Mutating a minibinder against the nucleoside triphosphatase NudI

Target, NudI from Bacillota (possibly one domain of it): MSKAQFYYKNKNAPKPNKPNSIGIAAIIKFNDKVLLEKRVDSDRWSLIGGGLEVIESLEEGIVREIKEETGLNINDDHLKFWKIYSDPSRIASFPDGNILRLITAVYIVKLNKAHKLLCSEESEELRYFNLNELKYLNIAETHKHIIEDYINEGN

Starting binder, 63 residues: MSDLEKEKELAILLGLFVVQRTGDAELVQKVFEKNFPKLKDYRLVVTKGEGKYDYTVELVKIN

Predicted complex (target, then binder):
Amino acid sequence: MSKAQFYYKNKNAPKPNKPNSIGIAAIIKFNDKVLLEKRVDSDRWSLIGGGLEVIESLEEGIVREIKEETGLNINDDHLKFWKIYSDPSRIASFPDGNILRLITAVYIVKLNKAHKLLCSEESEELRYFNLNELKYLNIAETHKHIIEDYINEGN
Amino acid sequence: MSDLEKEKELAILLGLFVVQRTGDAELVQKVFEKNFPKLKDYRLVVTKGEGKYDYTVELVKIN
């Protein structure tokens, strides 16, 4: 069974065969560490997030994804919209043959206390990482450049 | 790009996302209003082209 593949500014990326997707992702912080999940479908570390449902607001979508993937209950007061990533070279290829350009809205969530975390079926592991560890992780290419920007902008 | 310009870009892309999946221009406007209350002086205009997913979405100031 093949794995999902992700591409960013890669001349060998496959061409999209489906309409663009809107994704939502969260940089979730606690004690200057960032929460990532190791995805079963790609064997890569990724930001918490997923695809937007057509009739959700972006904020409803990220709240839902955080709850589904980590068990955390957050509200709108904790969310800070940070950036949109819309470069057309951001591509995902899935085992079902779908190839999509990915547009991602990124939120920052700052937690002020420790929480029990619950992995979903989609996740092999949830872990907090120091910022200096992130550059050594095998991160999905469409999230890697987001995380690099976050680090480089002094966040 | 300013926070307002980022929001406008996202609104256009979200409108495209909705109409490419539903074909429903009325739903585009409803989703736009739900997500972008700060852009209340604007509306999204959807134009269909010849291809299956060929839509253009524009953000237009009311007035």

The site spans target strands carrying Ile22, Phe81, Ile84, Arg101 and Ile103, loops carrying Pro19, Val54 and Ser86, and a helix carrying Leu58 and Glu60. The binder meets it mainly through helix 1, with further contacts from Lys34 and Asn35 in helix 2 and Tyr53 in a loop. Below, residues belong to the binder unless marked as the target's.

Nothing here is measured: every structure and outcome is a computed prediction.

Problem 1. Up, down or flat: predicted binding after Glu7Lys + Leu13Tyr in the starting design?

Solution. Up. In helix 1, Leu13 rests against target Ile103. Tyrosine keeps that contact, reaches target Ser86 and hydrogen-bonds to target Arg101, so a ring with a polar tip seems to suit this mixed patch. Lys7 only grazes target Phe81, while Lys6 now meets target Ile84. The step does not separate the two mutations, and both enter the running best.

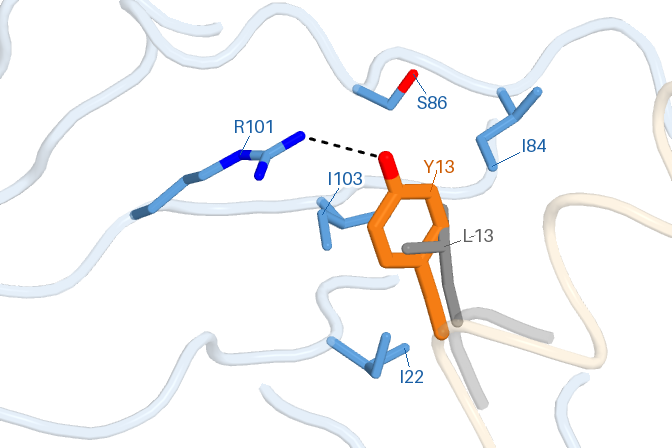
Leu13Tyr beside target Ser86, Arg101 and Ile103, with the old side chain gray, the new one orange and target residues blue. These views use one predicted model apiece and draw its polar contacts as dashes; the description keeps to bonds found in a majority of the models.

Problem 2. For predicted binding to the target, is the Phe17Ala variant an upgrade or a downgrade?

Solution. A large downgrade. The Phe17 ring extends from helix 1 to target Ser21, Ile22, Leu52 and Val54. Alanine reaches only target Ile22, probably leaving a largely nonpolar hollow unfilled, and Arg21 loses its hydrogen bond to the target backbone. Phe17 stays.

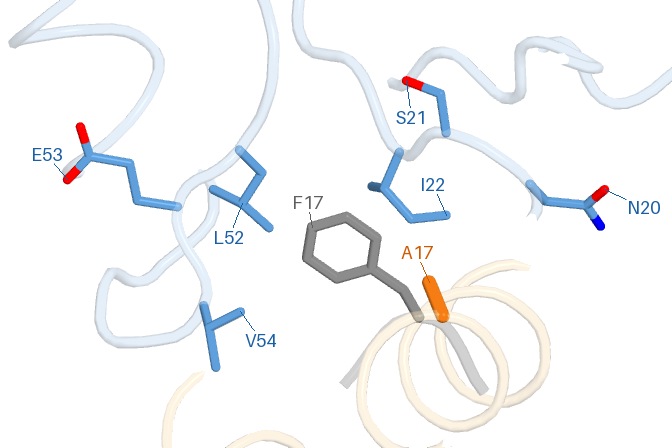
Phe17Ala among target Ser21, Ile22, Leu52 and Val54.

Problem 3. Would Arg21Ala be expected to make this binder worse at binding the target or better?

Solution. Worse. Arg21, in helix 1, hydrogen-bonds to the backbone of target Asn20 and leans on target Val54. Alanine cannot make that bond and scarcely reaches the valine. Leu10 gains target Phe81 and Ala105, but Lys6 leaves target Ile84. The running best is unchanged.

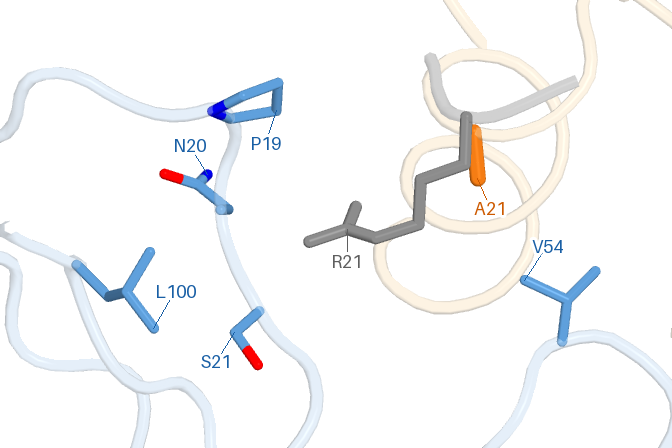
Arg21Ala near target Asn20 and Val54.

Problem 4. Up, down or flat: modelled binding after Tyr13Gln + Asn35Tyr?

Solution. Far down. The variant cannot be placed reliably, so its contacts are unknown. It gives up the ring that meets target Ser86 and Ile103, along with the helix 2 amide that bonds to the backbone of target Leu58. Either loss could matter, and neither mutation is kept.

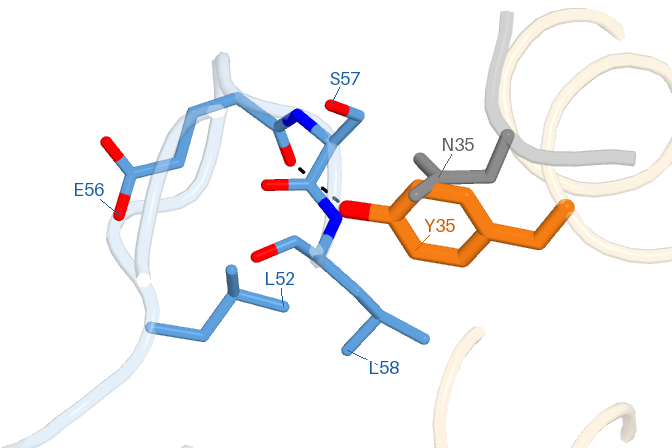
Asn35Tyr near target Ser57 and Leu58.

Problem 5. Is Lys34His + Tyr53Phe a predicted upgrade or downgrade for binding?

Solution. A downgrade. Lys34 forms a salt bridge with target Glu60 and a hydrogen bond to the backbone of target Ile55. The shorter, mostly neutral histidine still touches target Ser57, but replaces those links with a hydrogen bond to the glutamate. Either ring at position 53 rests on target Pro19, which makes position 34 the likelier, though unproven, cause. Both mutations are dropped.

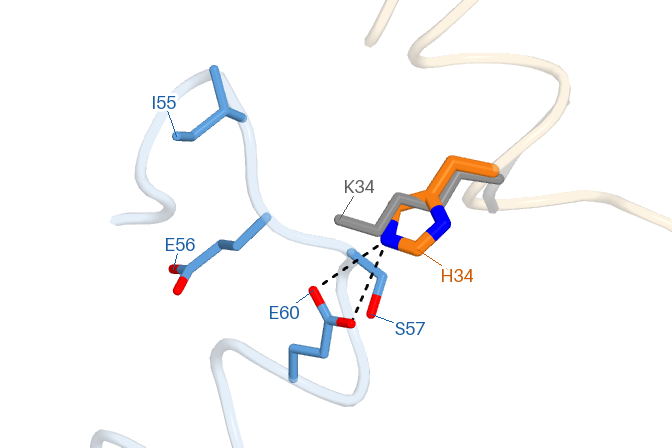
Lys34His with target Ile55, Ser57 and Glu60.

Problem 6. Would Phe17Ile + Phe36Ile make computed binding worse or better?

Solution. Much worse, and no dependable bound arrangement emerges. Isoleucine is hydrophobic, but its branched shape may not replace the flat ring against target Ile22, Leu52 and Val54. Loop residue Phe36 only brushes target Leu58 beforehand, though it could also support the binder's fold. Both phenylalanines stay.

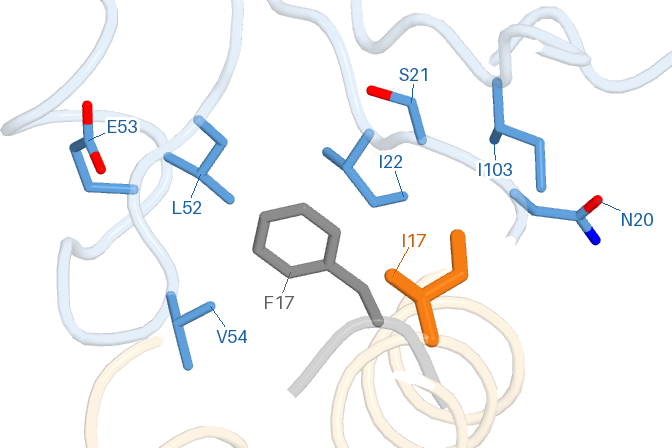
Phe17Ile among target Ile22, Leu52 and Val54.

Problem 7. Up, down or flat: expected binding after Leu10Val + Arg21Phe?

Solution. Sharply down, with the binder's placement uncertain. Leu10, in helix 1, lies against target Leu58 and Ile84, which valine may be too short to bridge. A phenylalanine side chain cannot supply arginine's hydrogen bond to target Asn20. The pair is discarded.

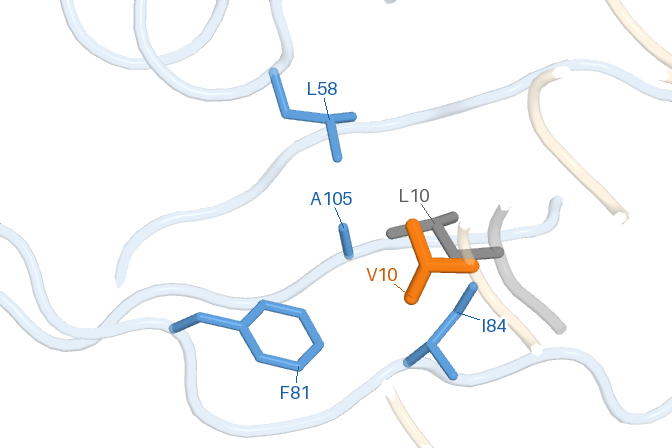
Leu10Val near target Leu58, Phe81, Ile84 and Ala105.

Problem 8. For modelled binding, is the Lys6Asn variant an upgrade or a downgrade?

Solution. An upgrade. Lys6, early in helix 1, simply touches target Ile84. Asparagine keeps that contact, adds target Phe81 and hydrogen-bonds to the backbone of target Ile84, plausibly pinning the helix to the strand with its short amide. Leu10 also gains target Phe81 and Ala105, although Val18 leaves target Val54. Asn6 joins the running best.

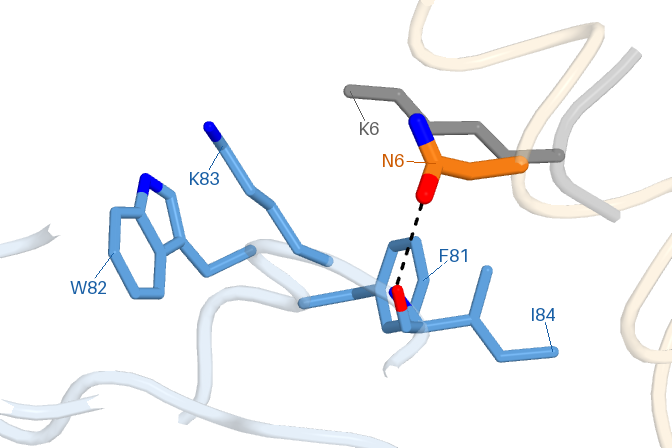
Lys6Asn beside target Phe81, Lys83 and Ile84.

Problem 9. Would Leu10Ala + Tyr13Leu be predicted to make binding worse or better?

Solution. Much worse. Leu10 now nestles among target Leu58, Phe81, Ile84 and Ala105, of which alanine retains only the isoleucine. Leu13 touches target Ile84 and Ile103 but has no hydroxyl to offer target Arg101. Nonpolar packing and a polar link disappear together, so their shares are unclear. The running best stands.

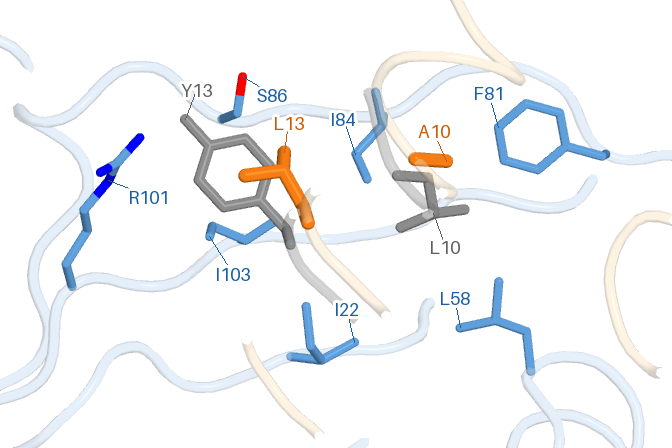
Leu10Ala + Tyr13Leu with target Leu58, Phe81, Ile84, Arg101 and Ile103.

Problem 10. Up, down or flat: computed binding after Glu9Pro + Gln20Lys?

Solution. Far down. Glu9 lies on target Ile84 and hydrogen-bonds to target Ser86, whereas proline makes no lasting contact. Lacking a backbone NH, proline may also distort helix 1, which would explain why Asn6 and Tyr13 lose their hydrogen bonds to the target. Farther along the helix, Lys20 meets target Pro19 more fully than glutamine does, but neither mutation is kept.

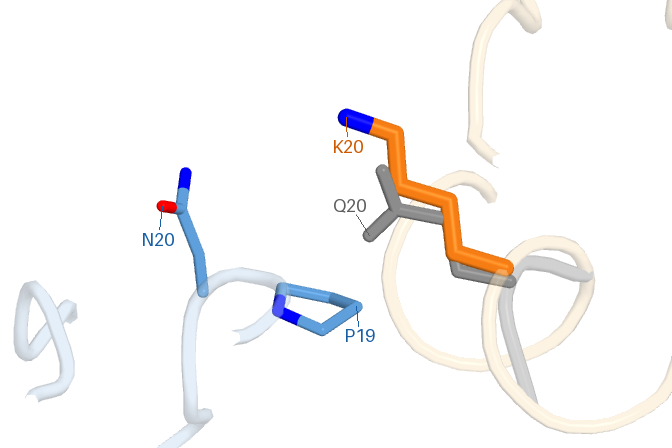
Gln20Lys beside target Pro19 and Asn20.

Problem 11. Is Asn6Lys + Arg21Gln an upgrade or a downgrade in expected binding?

Solution. A downgrade. Lys6 touches target Phe81 and Lys83, and Gln21 still meets target Val54, but the hydrogen bonds to the target backbone at Ile84 and Asn20 are gone. Phe17 also slips from target Ser21. Together with steps 3 and 8, this suggests that these backbone bonds matter. Asn6 and Arg21 stay.

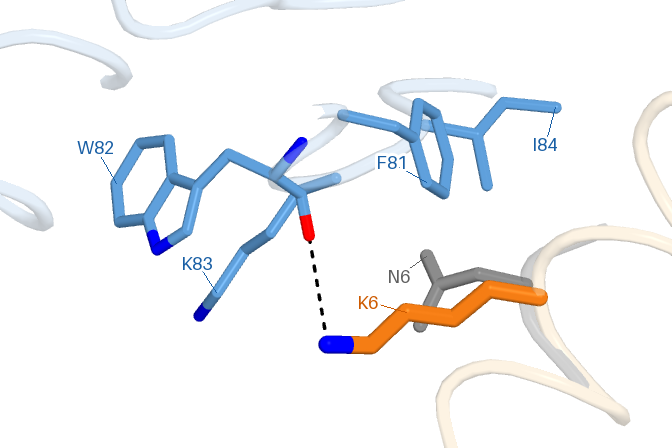
Asn6Lys near target Phe81, Lys83 and Ile84.

Problem 12. Would Leu39Phe make modelled binding worse or better?

Solution. Neither better nor worse. Position 39 sits in a loop, where neither side chain makes steady contact with the target, so the larger ring apparently has nothing to add. The running best keeps leucine.

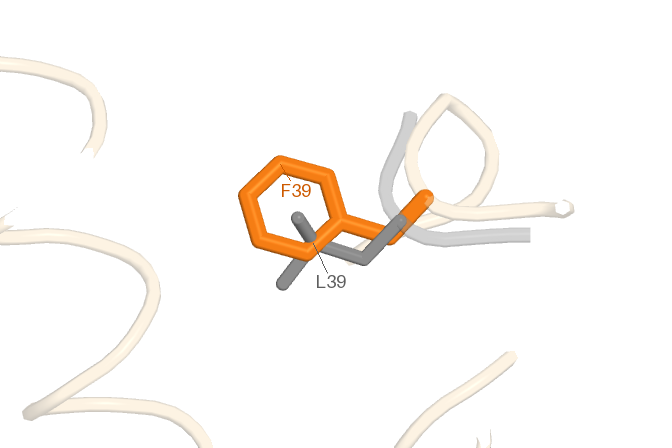
Leu39Phe, with no target residue close enough to draw.

Problem 13. Up, down or flat: predicted binding after Asp3Glu + Lys52Glu?

Solution. Up. Asp3, near the start of helix 1, only skims target Phe81. Glutamate, one methylene longer, settles against that ring, and Asn6 gains target Lys83. Loop position 52 has no steady target contact in either form, though its charge reversal could act indirectly. The credit cannot be divided, and both mutations enter the running best.

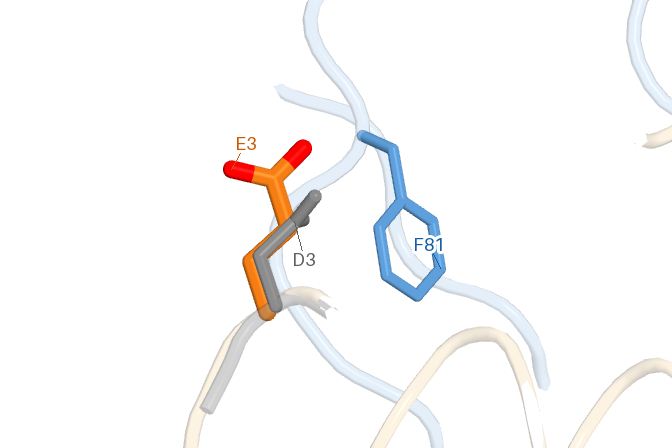
Asp3Glu beside target Phe81.

Problem 14. For computed binding, is the Leu10Met + Lys34Arg variant an upgrade or a downgrade?

Solution. A downgrade, which the contacts do not readily explain. Methionine trades target Phe81 for target Ile22 and Ile103. Arginine keeps the salt bridge to target Glu60 and swaps contact with target Ser57 for a bond to the backbone of target Ile55. The cost may lie nearby, as Asn6 loses packing against target Lys83 and Ile84, and Leu14 leaves target Leu58. Neither mutation is kept.

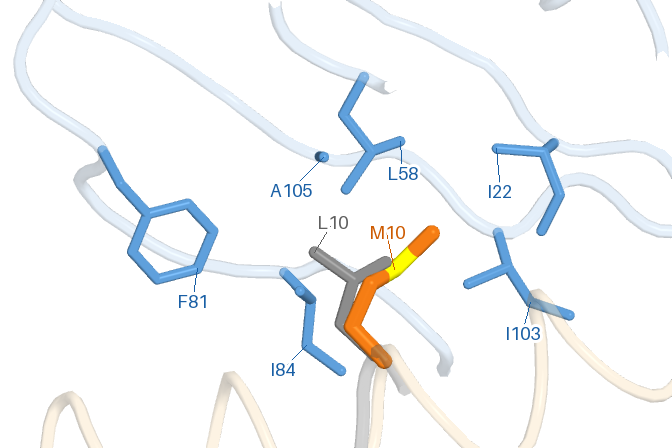
Leu10Met among target Ile22, Leu58, Phe81, Ile84 and Ile103.

Problem 15. Would Asn6Phe + Asn35Ala be expected to make binding worse or better?

Solution. Much worse, with no trustworthy model of the complex. Both asparagines hydrogen-bond to the target backbone, Asn6 at target Ile84 and Asn35 at target Leu58. Neither new side chain can do so, and each helix probably loses an anchor. The asparagines stay.

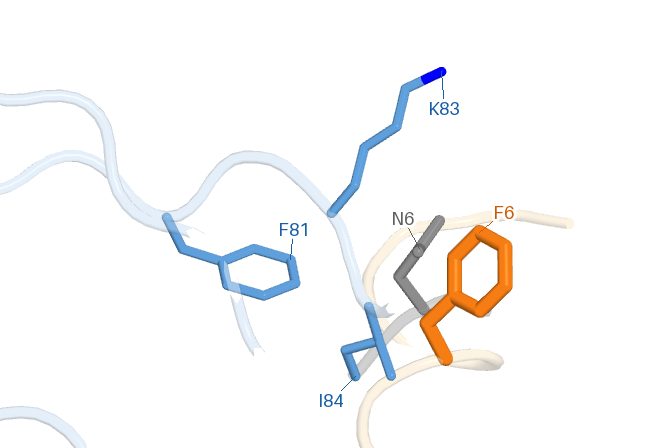
Asn6Phe beside target Phe81, Lys83 and Ile84.

Problem 16. Up, down or flat: modelled binding after Glu33Arg?

Solution. Essentially flat. Although it neighbors Lys34 in helix 2, position 33 does not steadily engage the target with either charge, which probably explains the indifference. The running best keeps Glu33.

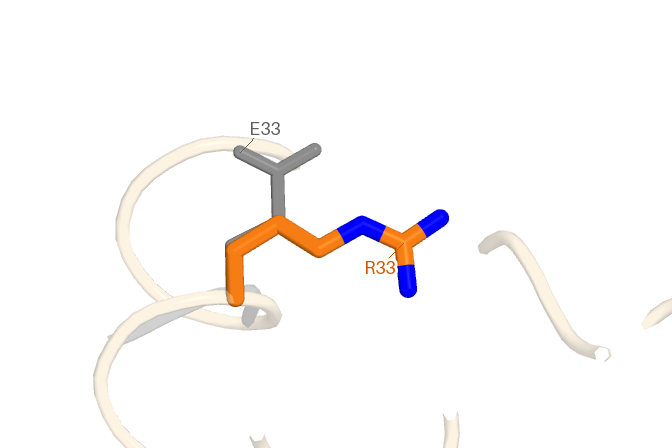
Glu33Arg, with no target residue near enough to show.

Problem 17. Is Lys7Glu + Glu9Ala a predicted upgrade or downgrade for binding?

Solution. A large downgrade. Lys7 by now rests on target Phe81, a contact that glutamate fails to hold. Ala9 loses the hydrogen bond to target Ser86 and hardly reaches target Ile84. Glu3 and Asn6 also part from target Phe81 and Lys83, respectively, suggesting that this end of helix 1 loosens. Both mutations are dropped.

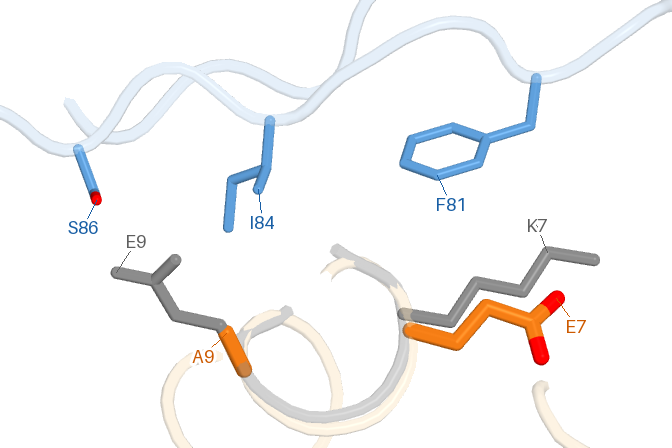
Lys7Glu + Glu9Ala with target Phe81, Ile84 and Ser86.

Problem 18. Would Phe17Ser + Asn35Leu make computed binding worse or better?

Solution. Much worse, and the placement is too uncertain to read contacts from. Small, polar serine replaces the ring that meets target Ile22, Leu52 and Val54, while nonpolar leucine replaces the amide bonded to target Leu58. Each plausibly mismatches its surroundings, and neither is kept.

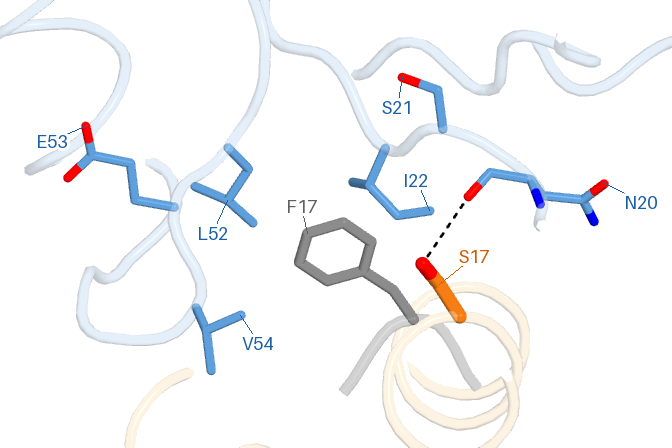
Phe17Ser among target Ser21, Ile22, Leu52 and Val54.

The overall best is the design from step 13, carrying Asp3Glu + Lys6Asn + Glu7Lys + Leu13Tyr + Lys52Glu. It is predicted to bind far better than the start, and its interface is modelled with confidence.

Final binder: MSELENKKELAIYLGLFVVQRTGDAELVQKVFEKNFPKLKDYRLVVTKGEGEYDYTVELVKIN

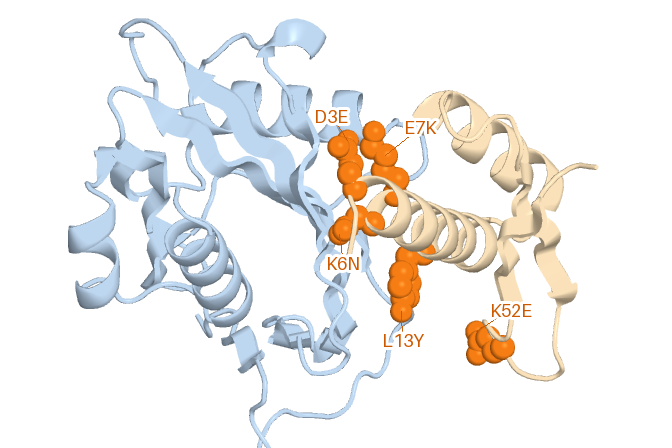
The whole final complex, with the target pale blue, the binder pale orange and the side chains that differ from the start as orange spheres.

Against this target, the predictions favor a nonpolar center on helix 1: the Phe17 ring against target Ile22, Leu52 and Val54, and Leu10 among target Leu58, Phe81, Ile84 and Ala105. On either side they favor side chains that hydrogen-bond to the target backbone, Asn6 to target Ile84 and Arg21 to target Asn20. Single mutations support the choices at positions 6, 17 and 21, while Leu10 changes only in pairs.

Paired mutations also point to Tyr13 for target Arg101, Glu9 for target Ser86, the long Glu3 and Lys7 side chains around target Phe81, Lys34 for target Glu60, and Asn35 for the backbone of target Leu58. The predictions disfavor shrinking the nonpolar anchors, removing these hydrogen bonds and, probably, putting proline into helix 1. The mutations tried at positions 33 and 39, off the interface, make little predicted difference.